Interviewer: The target is bacterial acyl carrier protein: MADKLTRDTLKAHLFEVFQKHAQGKVTVTESSHITGDLGVDSLAVMEIVAELEDRYDMSFPDEELPKIRTVGDVIATLAKRLEADGRLA

The starting antibody Fv, numbered sequentially along each chain, is: VH: EVQLVQSGAEVKKPGESLRISCKGSGYTFSRYSIEWVRQMPGKGLEWMGDISLRDLEKNYSPSFQGHVTISADKSISTAYLQWSSLKASDTAMYYCARAPRMSSYIITYWGQGTLVTVSS VL: DIVMTQTPLSLPVTPGEPASISCKSSQSLFDEEENKNYLTWYLQKPGQSPQLLIYWASNRVSGVPDRFSGSGSGTDFTLKISRVEAEDVGVYYCQNSLTTPITFGQGTKLEIK

Backbone model:
């Protein structure tokens, strides 16, 4: 239990990460469009993906990256990968 | 914040050996590649090669293959560029650099450069 | 190897005037799978390390002024500065970011005349 991540802990962390990169006075939500609502450009997305790969010791498949449009998409993809590895509570 | 800090300037003579360093901080060094770029005095940028710190695989530009050695020590977050026998034509500024992600060649982070001067 | 050719190599500009730099690659930089042109632009200001300006041919990095714009596809690319300012002086490089060996254009030295 203490060694497993939850969807809520992933959500909290990703909100912090995207809030740090967001342009202007916007509040991050799961439905936030990464580029359209938050102004996060594709270079910043690459850096965020690399940060998550580092933090969670995992790799995003290249074919999944084009499918990511919202903050919720990133959370779902990350949760799916961690669940497959038995690392999600 | 991501930082790449390079070793200091070097003044050497032809035939001497040299190893210069690039220390990464503010990120997990072993999950990225380090690029090396040469800039001869008054000239443009030339990619020399890279090393993937994940598996220590190296890629050299054909122009530099066999002329320099790229290596790394993960335990101290440091990459190296090394010559066994310097030539006057090795006089240049040498940059280490990093992309935002392993599979990218868009270079977002540059070291401050190491000036190597080789003269008799 | 993909050869990158920049023109002009020297670009004196009156402050407030536009500037345009051409970059041509010997092979297409377009990746059909990703639908992107892997052409990158850098500026090296005097005495400094290079800094990233534009990636994927036309995407400005956050913090780069909107007077900088990139365009083009395939083998022909252009960097434009709508109104040159004193802080824009330096050497501009285009880069093949598609495949190794990574190659740069020769550089375009932008100067205030």
């Amino acid at each position: 239990m203490a060694d497993k991540l939850t969807r809520d802990t992933l959500k909290a962390h990703l909100f912090e990460v995207f809030q740090k990169h967001a342009q202007g006075k916007v509040t991050v939500t799961e439905s936030s469009h990464i580029t359209g609502d938050l102004g996060v450009d594709s270079l910043a997305v690459m850096e965020i993906v690399a940060e998550l790969e580092d933090r969670y010791d995992m790799s995003f498949p290249d074919e999944e990256l084009p499918k990511i449009r919202t903050v919720g998409d990133v959370i779902a993809t990350l949760a799916k990968r961690l669940e497959a590895d038995g690392r999600l509570a | 914040e991501v930082q790449l800090v390079q070793s200091g300037a070097e003044v050497k003579k032809p035939g001497e050996s040299l190893r210069i360093s690039c220390k990464g901080s503010g990120y997990t060094f072993s999950r990225y590649s380090i690029e090396w770029v040469r800039q001869m005095p008054g000239k443009g940028l030339e990619w020399m090669g890279d090393i993937s710190l994940r598996d220590l695989e190296k890629n050299y530009s054909p122009s530099f293959q066999g002329h320099v050695t790229i290596s790394a020590d993960k335990s101290i977050s440091t990459a190296y560029l090394q010559w066994s026998s310097l030539k006057a034509s090795d006089t240049a500024m040498y940059y280490c650099a990093r992309a935002p992600r392993m599979s990218s060649y868009i270079i977002t982070y540059w070291g401050q450069g190491t000036l190597v001067t080789v003269s008799s | 190897d993909i050869v990158m050719t920049q023109t002009p190599l020297s670009l004196p500009v009156t402050p407030g005037e536009p500037a345009s730099i051409s970059c041509k690659s010997s092979q297409s930089l377009f990746d059909e799978e990703e639908n992107k042109n892997y052409l990158t632009w850098y500026l090296q200001k005097p005495g400094q390390s290079p800094q990233l300006l534009i990636y994927w041919a036309s995407n400005r990095v956050s913090g780069v002024p909107d007077r900088f714009s990139g365009s083009g596809s395939g083998t022909d690319f252009t960097l434009k500065i709508s109104r040159v300012e004193a802080e824009d002086v330096g050497v501009y490089y285009c880069q093949n970011s598609l495949t190794t060996p990574i190659t740069f254009g020769q550089g375009t030295k932008l100067e205030i005349k």

Where does it sit?

Designer: On a largely helical surface, where the target's hydrophobic Leu43, Met46, Val49 and Ala50 lie among acidic residues such as Glu47, Glu53, Asp54 and Asp62. Every structure and outcome here is computed rather than measured. Antibody residues carry VH or VL; the rest are the target's.

Interviewer: What happens with VH threonine 28 to isoleucine, VH arginine 31 to lysine and VL tyrosine 55 to serine?

Designer: That mutant is predicted to bind worse than the parent, our best design so far. Its placement is uncertain, but in the parent VH Thr28 hydrogen-bonds to Asp54, VH Arg31 forms a salt bridge with Asp57, and framework VL Tyr55 hydrogen-bonds to the Ser42 and Leu43 backbone. Isoleucine has no hydroxyl, and serine probably lacks the reach.

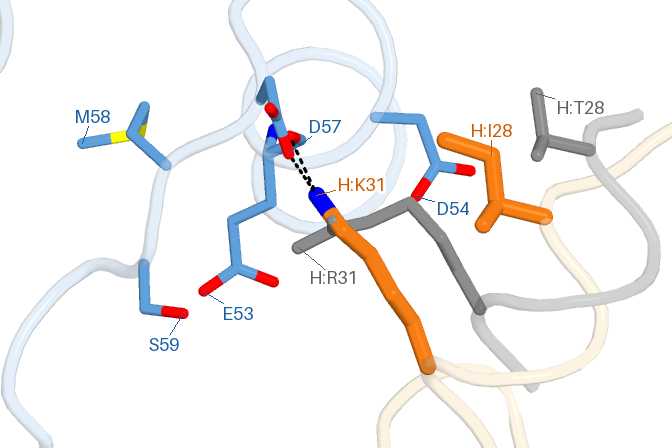
VH arginine 31 to lysine and threonine 28 to isoleucine near Glu53, Asp54 and Asp57, with old side chains gray, new ones orange and target residues blue. Throughout, dashed lines are the polar contacts of just the one model drawn; some don't hold up in repeat predictions, and the text doesn't count them.

Interviewer: And VH proline 100 to phenylalanine, with VL glutamate 34 to asparagine and valine 61 to alanine?

Designer: Binding is predicted to be much weaker, and no reliable arrangement emerges. VH Pro100, in CDR-H3, nestles against Leu43, Met46 and Glu47, where an aromatic ring may not fit.

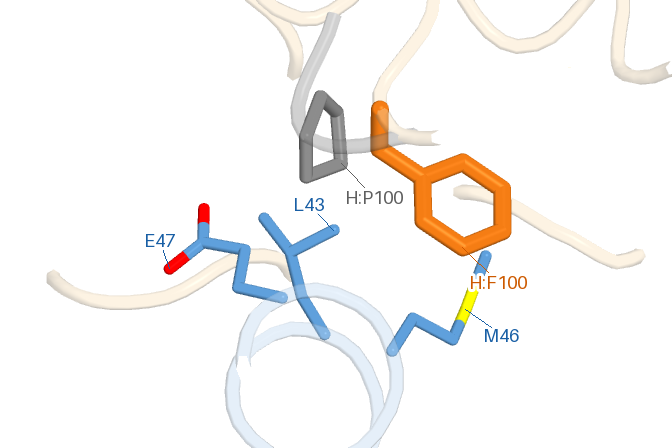
VH proline 100 to phenylalanine beside Leu43, Met46 and Glu47.

Interviewer: What about VH tyrosine 109 to leucine, plus VL tyrosine 55 to glycine and serine 62 to leucine?

Designer: It is a poorer predicted binder, with uncertain geometry. The substitutions remove the hydroxyl that VH Tyr109 offers Glu47 and the ring that VL Tyr55 lays against Ser42 and Leu43.

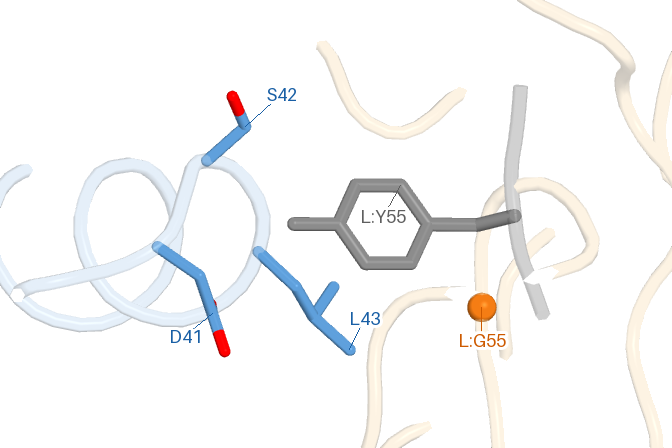
VL tyrosine 55 to glycine near Asp41, Ser42 and Leu43.

Interviewer: Take VH proline 100 to valine and threonine 108 to proline, with VL tryptophan 56 to tyrosine and valine 61 to alanine.

Designer: These are predicted to be tolerated, without gain, so the parent stays. VH Val100 keeps proline's contacts, suggesting that compact aliphatic groups fit. VH Pro108 leaves Leu43, VL Ala61 only grazes it, and VL Tyr56 keeps Met46 but loses Ser42.

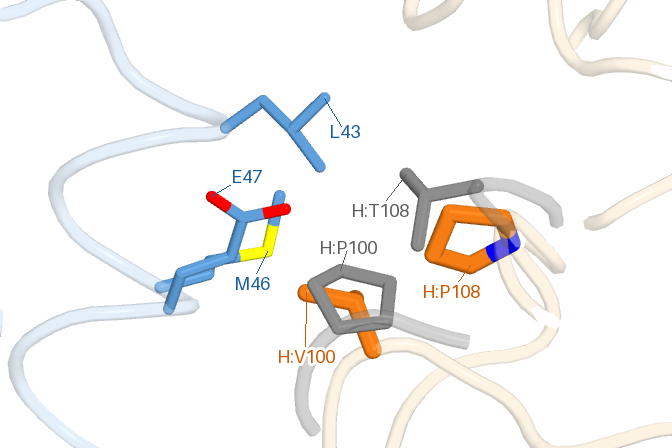
VH proline 100 to valine and threonine 108 to proline near Leu43, Met46 and Glu47.

Interviewer: How about VH arginine 101 to isoleucine and threonine 108 to alanine, with VL serine 62 to threonine?

Designer: The set is predicted to be very damaging, and its position is unresolved. The parent's VH Arg101 forms salt bridges with Glu53 and Asp62 and hydrogen-bonds to the Phe60 backbone. Isoleucine's side chain can do neither.

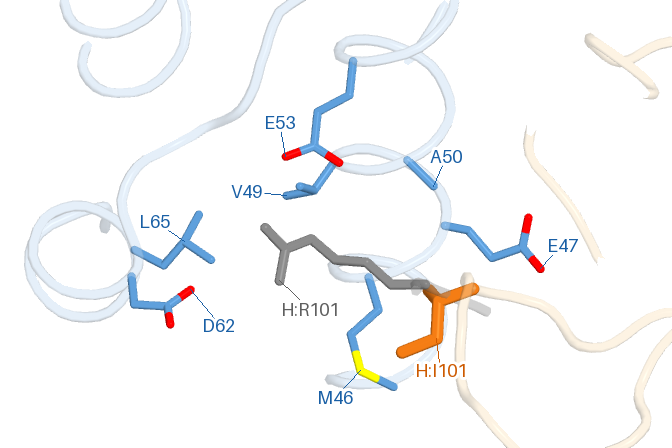
VH arginine 101 to isoleucine near Val49, Ala50, Glu53 and Asp62.

Interviewer: And within VH, tyrosine 32 to glutamine, proline 100 to tyrosine, isoleucine 106 to tryptophan and threonine 108 to asparagine?

Designer: Predicted binding is far worse, with no dependable placement. Larger rings may crowd Leu43 and Met46, while the VH Tyr32 ring that covered Ala50 is gone.

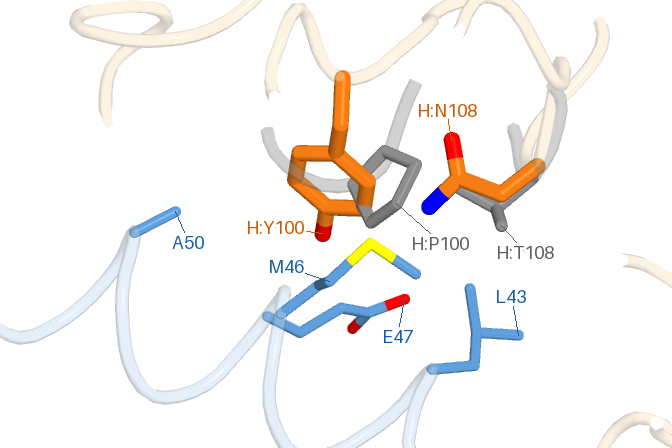
VH proline 100 to tyrosine and threonine 108 to asparagine, overlaid on the parent's pose near Leu43, Met46 and Glu47.

Interviewer: What of VH methionine 102 to phenylalanine and serine 103 to glycine, with VL glutamate 33 to lysine and glutamate 34 to leucine?

Designer: They are expected to enhance affinity, and this mutant becomes the parent. In CDR-L1, where the glutamates made little contact, VL Lys33 pairs with Glu63 and VL Leu34 rests against Asp62 and Pro66. Removing negative charge beside acidic residues plausibly helps. Neither VH position makes lasting contact here.

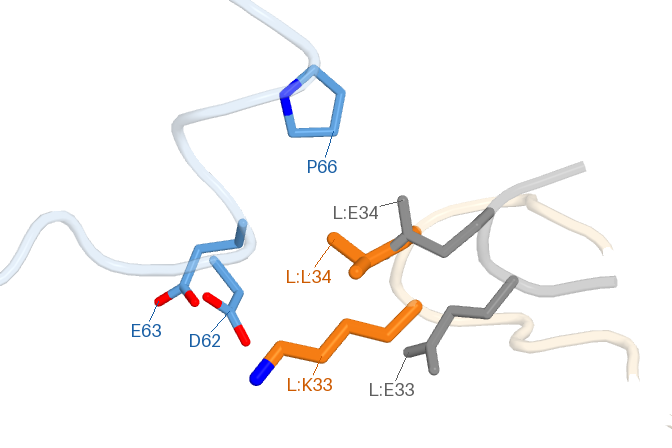
VL glutamate 33 to lysine and glutamate 34 to leucine beside Asp62, Glu63 and Pro66.

Interviewer: Consider VH threonine 28 to serine and proline 100 to isoleucine, with VL lysine 36 to glutamine and asparagine 59 to aspartate.

Designer: This mutant is predicted to bind much more weakly. Contacts don't explain it, since both VH positions keep their partners. The VL substitutions make the antibody more negative, which might disfavor this acidic surface.

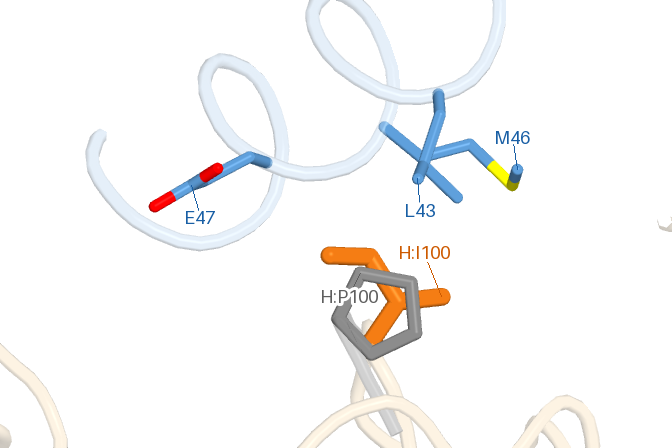
VH proline 100 to isoleucine beside Leu43, Met46 and Glu47.

Interviewer: And VH arginine 101 to proline with threonine 108 to valine?

Designer: Expected affinity falls sharply. VH Val108 still meets Leu43, but VH Pro101 trades arginine's salt bridges for contact with Met46 and Ala50. VH Pro100 also loses Leu43 and Glu47, and a new salt bridge from VH Arg98 to Glu47 apparently cannot compensate.

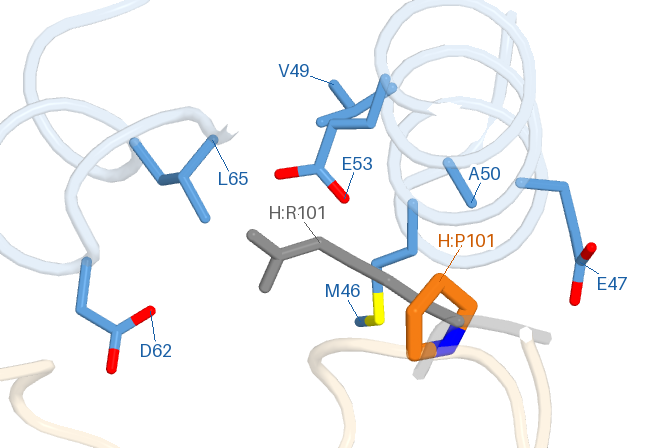
VH arginine 101 to proline near Met46, Ala50, Glu53 and Asp62.

Interviewer: What about VH phenylalanine 29 to isoleucine with proline 100 to isoleucine?

Designer: The pair is predicted to be advantageous and is carried forward. In CDR-H1, VH Ile29 lies against Ala50, Glu51 and Asp54, where phenylalanine had no stable contact. VH Arg31 shifts from Asp54 to a salt bridge with Glu53 and a hydrogen bond to the Phe60 backbone. VH Ile100 keeps Met46 and Glu47 but loses Leu43. It also appeared in a much weaker predicted binder, so its company seems to matter.

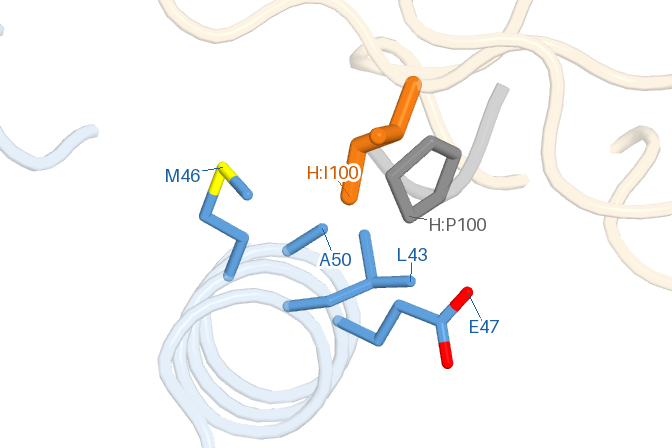
VH proline 100 to isoleucine near Leu43, Met46, Glu47 and Ala50.

Interviewer: Then VH isoleucine 29 to histidine and tyrosine 109 to histidine, with VL tyrosine 55 to aspartate?

Designer: That is a far poorer predicted binder. VH His29 merely brushes Asp54, and VL Asp55 loses tyrosine's backbone hydrogen bonds and its cover over Leu43 and Met46. A short, charged group probably suits that hydrophobic patch badly.

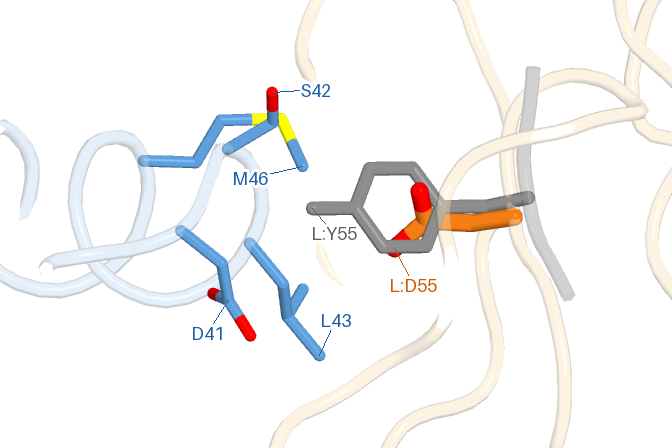
VL tyrosine 55 to aspartate near Ser42, Leu43 and Met46.

Interviewer: How does VH arginine 31 to leucine fare with tyrosine 109 to tryptophan?

Designer: Much worse, by prediction, and its placement is unclear. Leucine cannot reproduce the salt bridges from VH Arg31 to Glu53 and Asp62. VH Tyr109 only skims Glu47 in this parent, though tryptophan's bulk could also interfere.

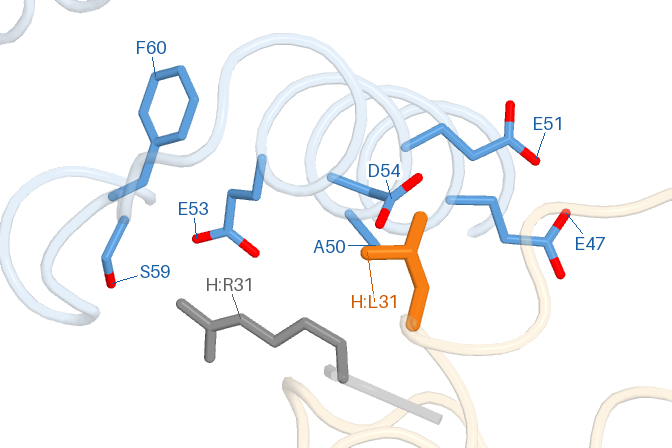
VH arginine 31 to leucine, overlaid on the parent's pose near Ala50, Glu53 and Phe60.

Interviewer: And VH threonine 28 to valine with VL serine 62 to valine?

Designer: These are expected to reduce affinity greatly. The valines touch Asp54 and Asp41 respectively, but the hydrogen bond from the VL Ser62 backbone to Asp41 disappears. The antibody shifts, and VH Arg31 loses Glu53, Asp62 and Phe60.

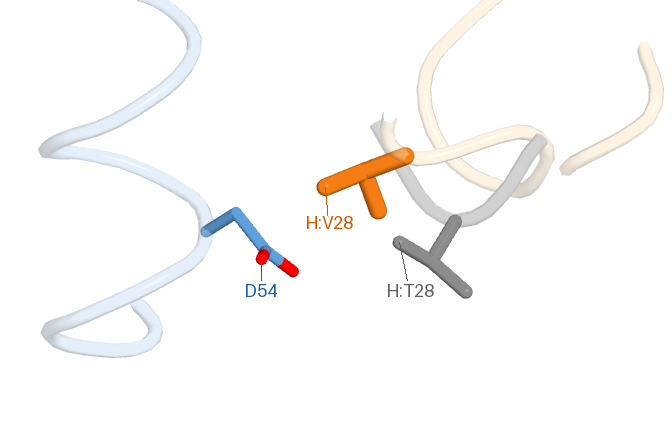
VH threonine 28 to valine beside Asp54.

Interviewer: What about VH threonine 28 to asparagine with VL tryptophan 56 to valine?

Designer: Predicted binding weakens greatly. VH Asn28 meets Asp54, but VL Val56 seems too small to replace tryptophan against Ser42 and Met46. The antibody moves, and VH Arg31 swaps Glu53 for Asp54.

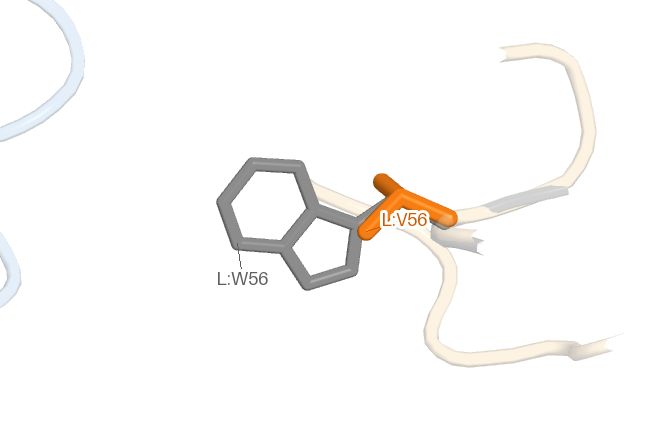
VL tryptophan 56 to valine, with the parent overlaid on the mutant's pose and no target residue close enough to draw.

Interviewer: Take VH phenylalanine 102 to valine, isoleucine 106 to valine and tyrosine 109 to methionine, plus VL serine 62 to aspartate.

Designer: The combination is predicted to be severely damaging. In this parent VH Phe102 covers Met46, Val49 and Leu65; valine reaches only Met46. VH Val106 moves from Met46 to Leu43, and VL Asp62 puts a negative charge beside the target's Asp41, probably causing repulsion.

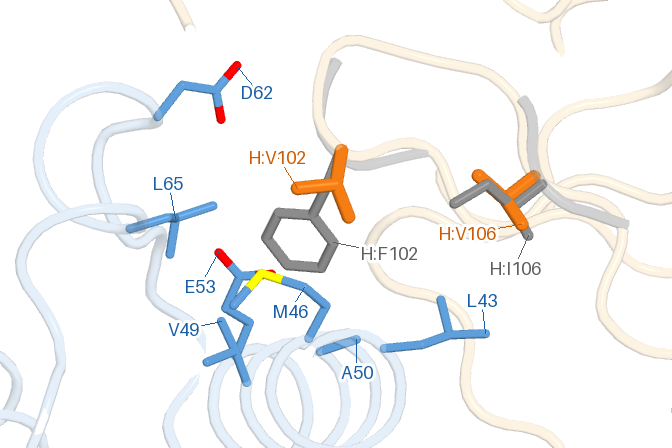
VH phenylalanine 102 to valine and isoleucine 106 to valine near Leu43, Met46, Val49 and Leu65.

Interviewer: And VH threonine 108 to glycine with VL arginine 60 to histidine?

Designer: The mutant is predicted to bind far worse, with no trustworthy geometry. Glycine removes the side chain touching Leu43 and may loosen CDR-H3, while histidine gives up most of the positive charge near Asp41.

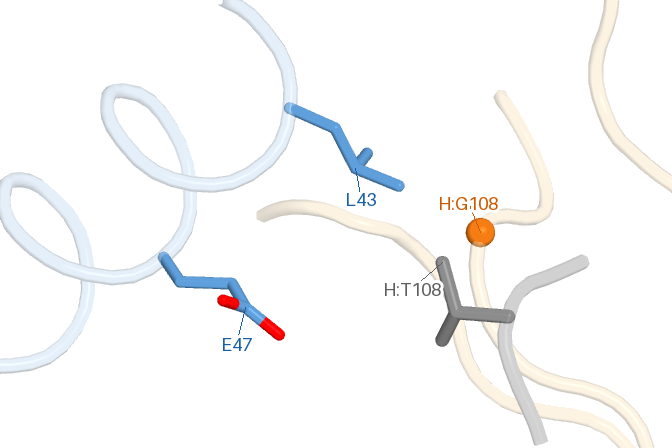
VH threonine 108 to glycine near Leu43 and Glu47.

Interviewer: How about VH threonine 28 to serine with leucine 53 to proline?

Designer: Expected affinity drops steeply. Neither position has much target contact, before or after, yet the antibody shifts and VH Arg31 leaves Glu53 for Asp57. Proline may distort CDR-H2.

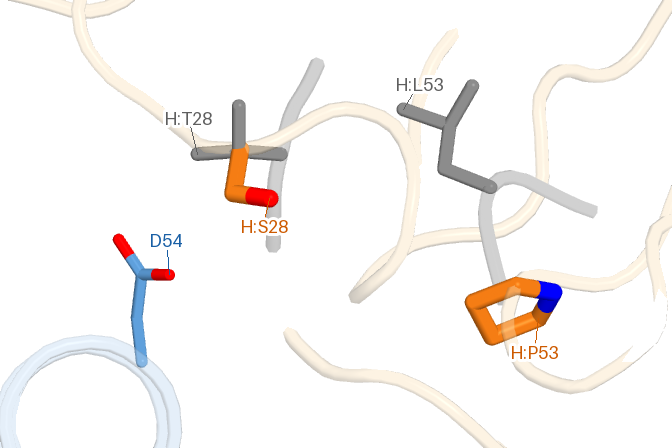
VH threonine 28 to serine and leucine 53 to proline, shown with the target's Asp54.

Interviewer: And VH threonine 28 to serine, serine 52 to leucine and tyrosine 105 to isoleucine?

Designer: This one is predicted to bind more tightly and replaces the parent. VH Ser28 just grazes Asp54 and the other two make no lasting contact, so the effect looks indirect. VH Ser30 gains hydrogen bonding to Asp54, VH Phe102 reaches Asp62, and the VH Gly103 backbone hydrogen-bonds to that same aspartate.

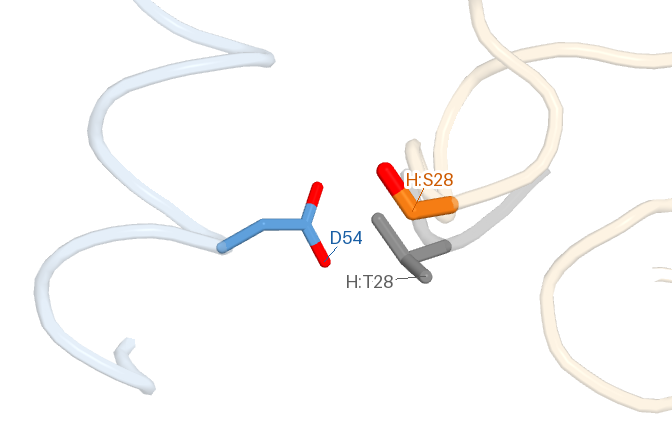
VH threonine 28 to serine near Asp54.

Interviewer: Which design comes out best?

Designer: That last mutant, a far better predicted binder than the start, with a confidently modelled interface: VH: EVQLVQSGAEVKKPGESLRISCKGSGYSISRYSIEWVRQMPGKGLEWMGDILLRDLEKNYSPSFQGHVTISADKSISTAYLQWSSLKASDTAMYYCARAIRFGSIIITYWGQGTLVTVSS VL: DIVMTQTPLSLPVTPGEPASISCKSSQSLFDEKLNKNYLTWYLQKPGQSPQLLIYWASNRVSGVPDRFSGSGSGTDFTLKISRVEAEDVGVYYCQNSLTTPITFGQGTKLEIK

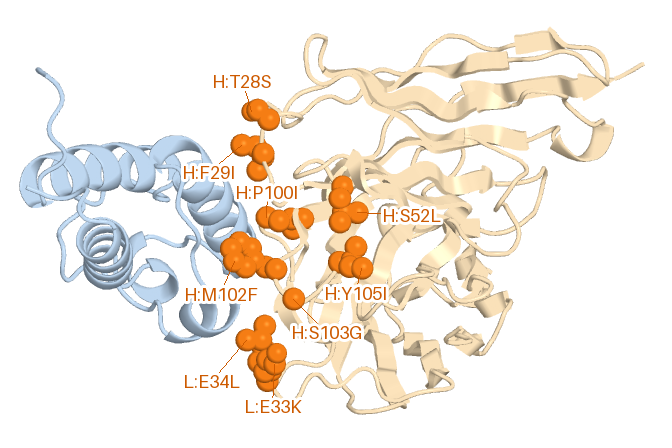
The final complex, with the target pale blue, the antibody pale orange and side chains that differ from the start as orange spheres.

Interviewer: What does this target want from a binder?

Designer: Substitutions came in groups, so individual roles are inferred. The predictions favor aromatic cover over Leu43, Met46, Val49 and Leu65, shared among VL Tyr55, VL Trp56 and VH Phe102. They favor aliphatic side chains at VH 29, VH 100 and VL 34, against Ala50, Met46 and Pro66 respectively. The acidic rim suits VH Arg31 at Glu53 and Asp62, with hydrogen bonds from VH Ser30 to Asp54, VH Gly103 to Asp62 and VL Ser62 to Asp41.

They disfavor aromatic rings at VH 100, small replacements for the aromatic cover, added negative charge, proline at VH 53, and loss of either VH Arg31 or VH Arg101, although the latter is not a main contact in the final model.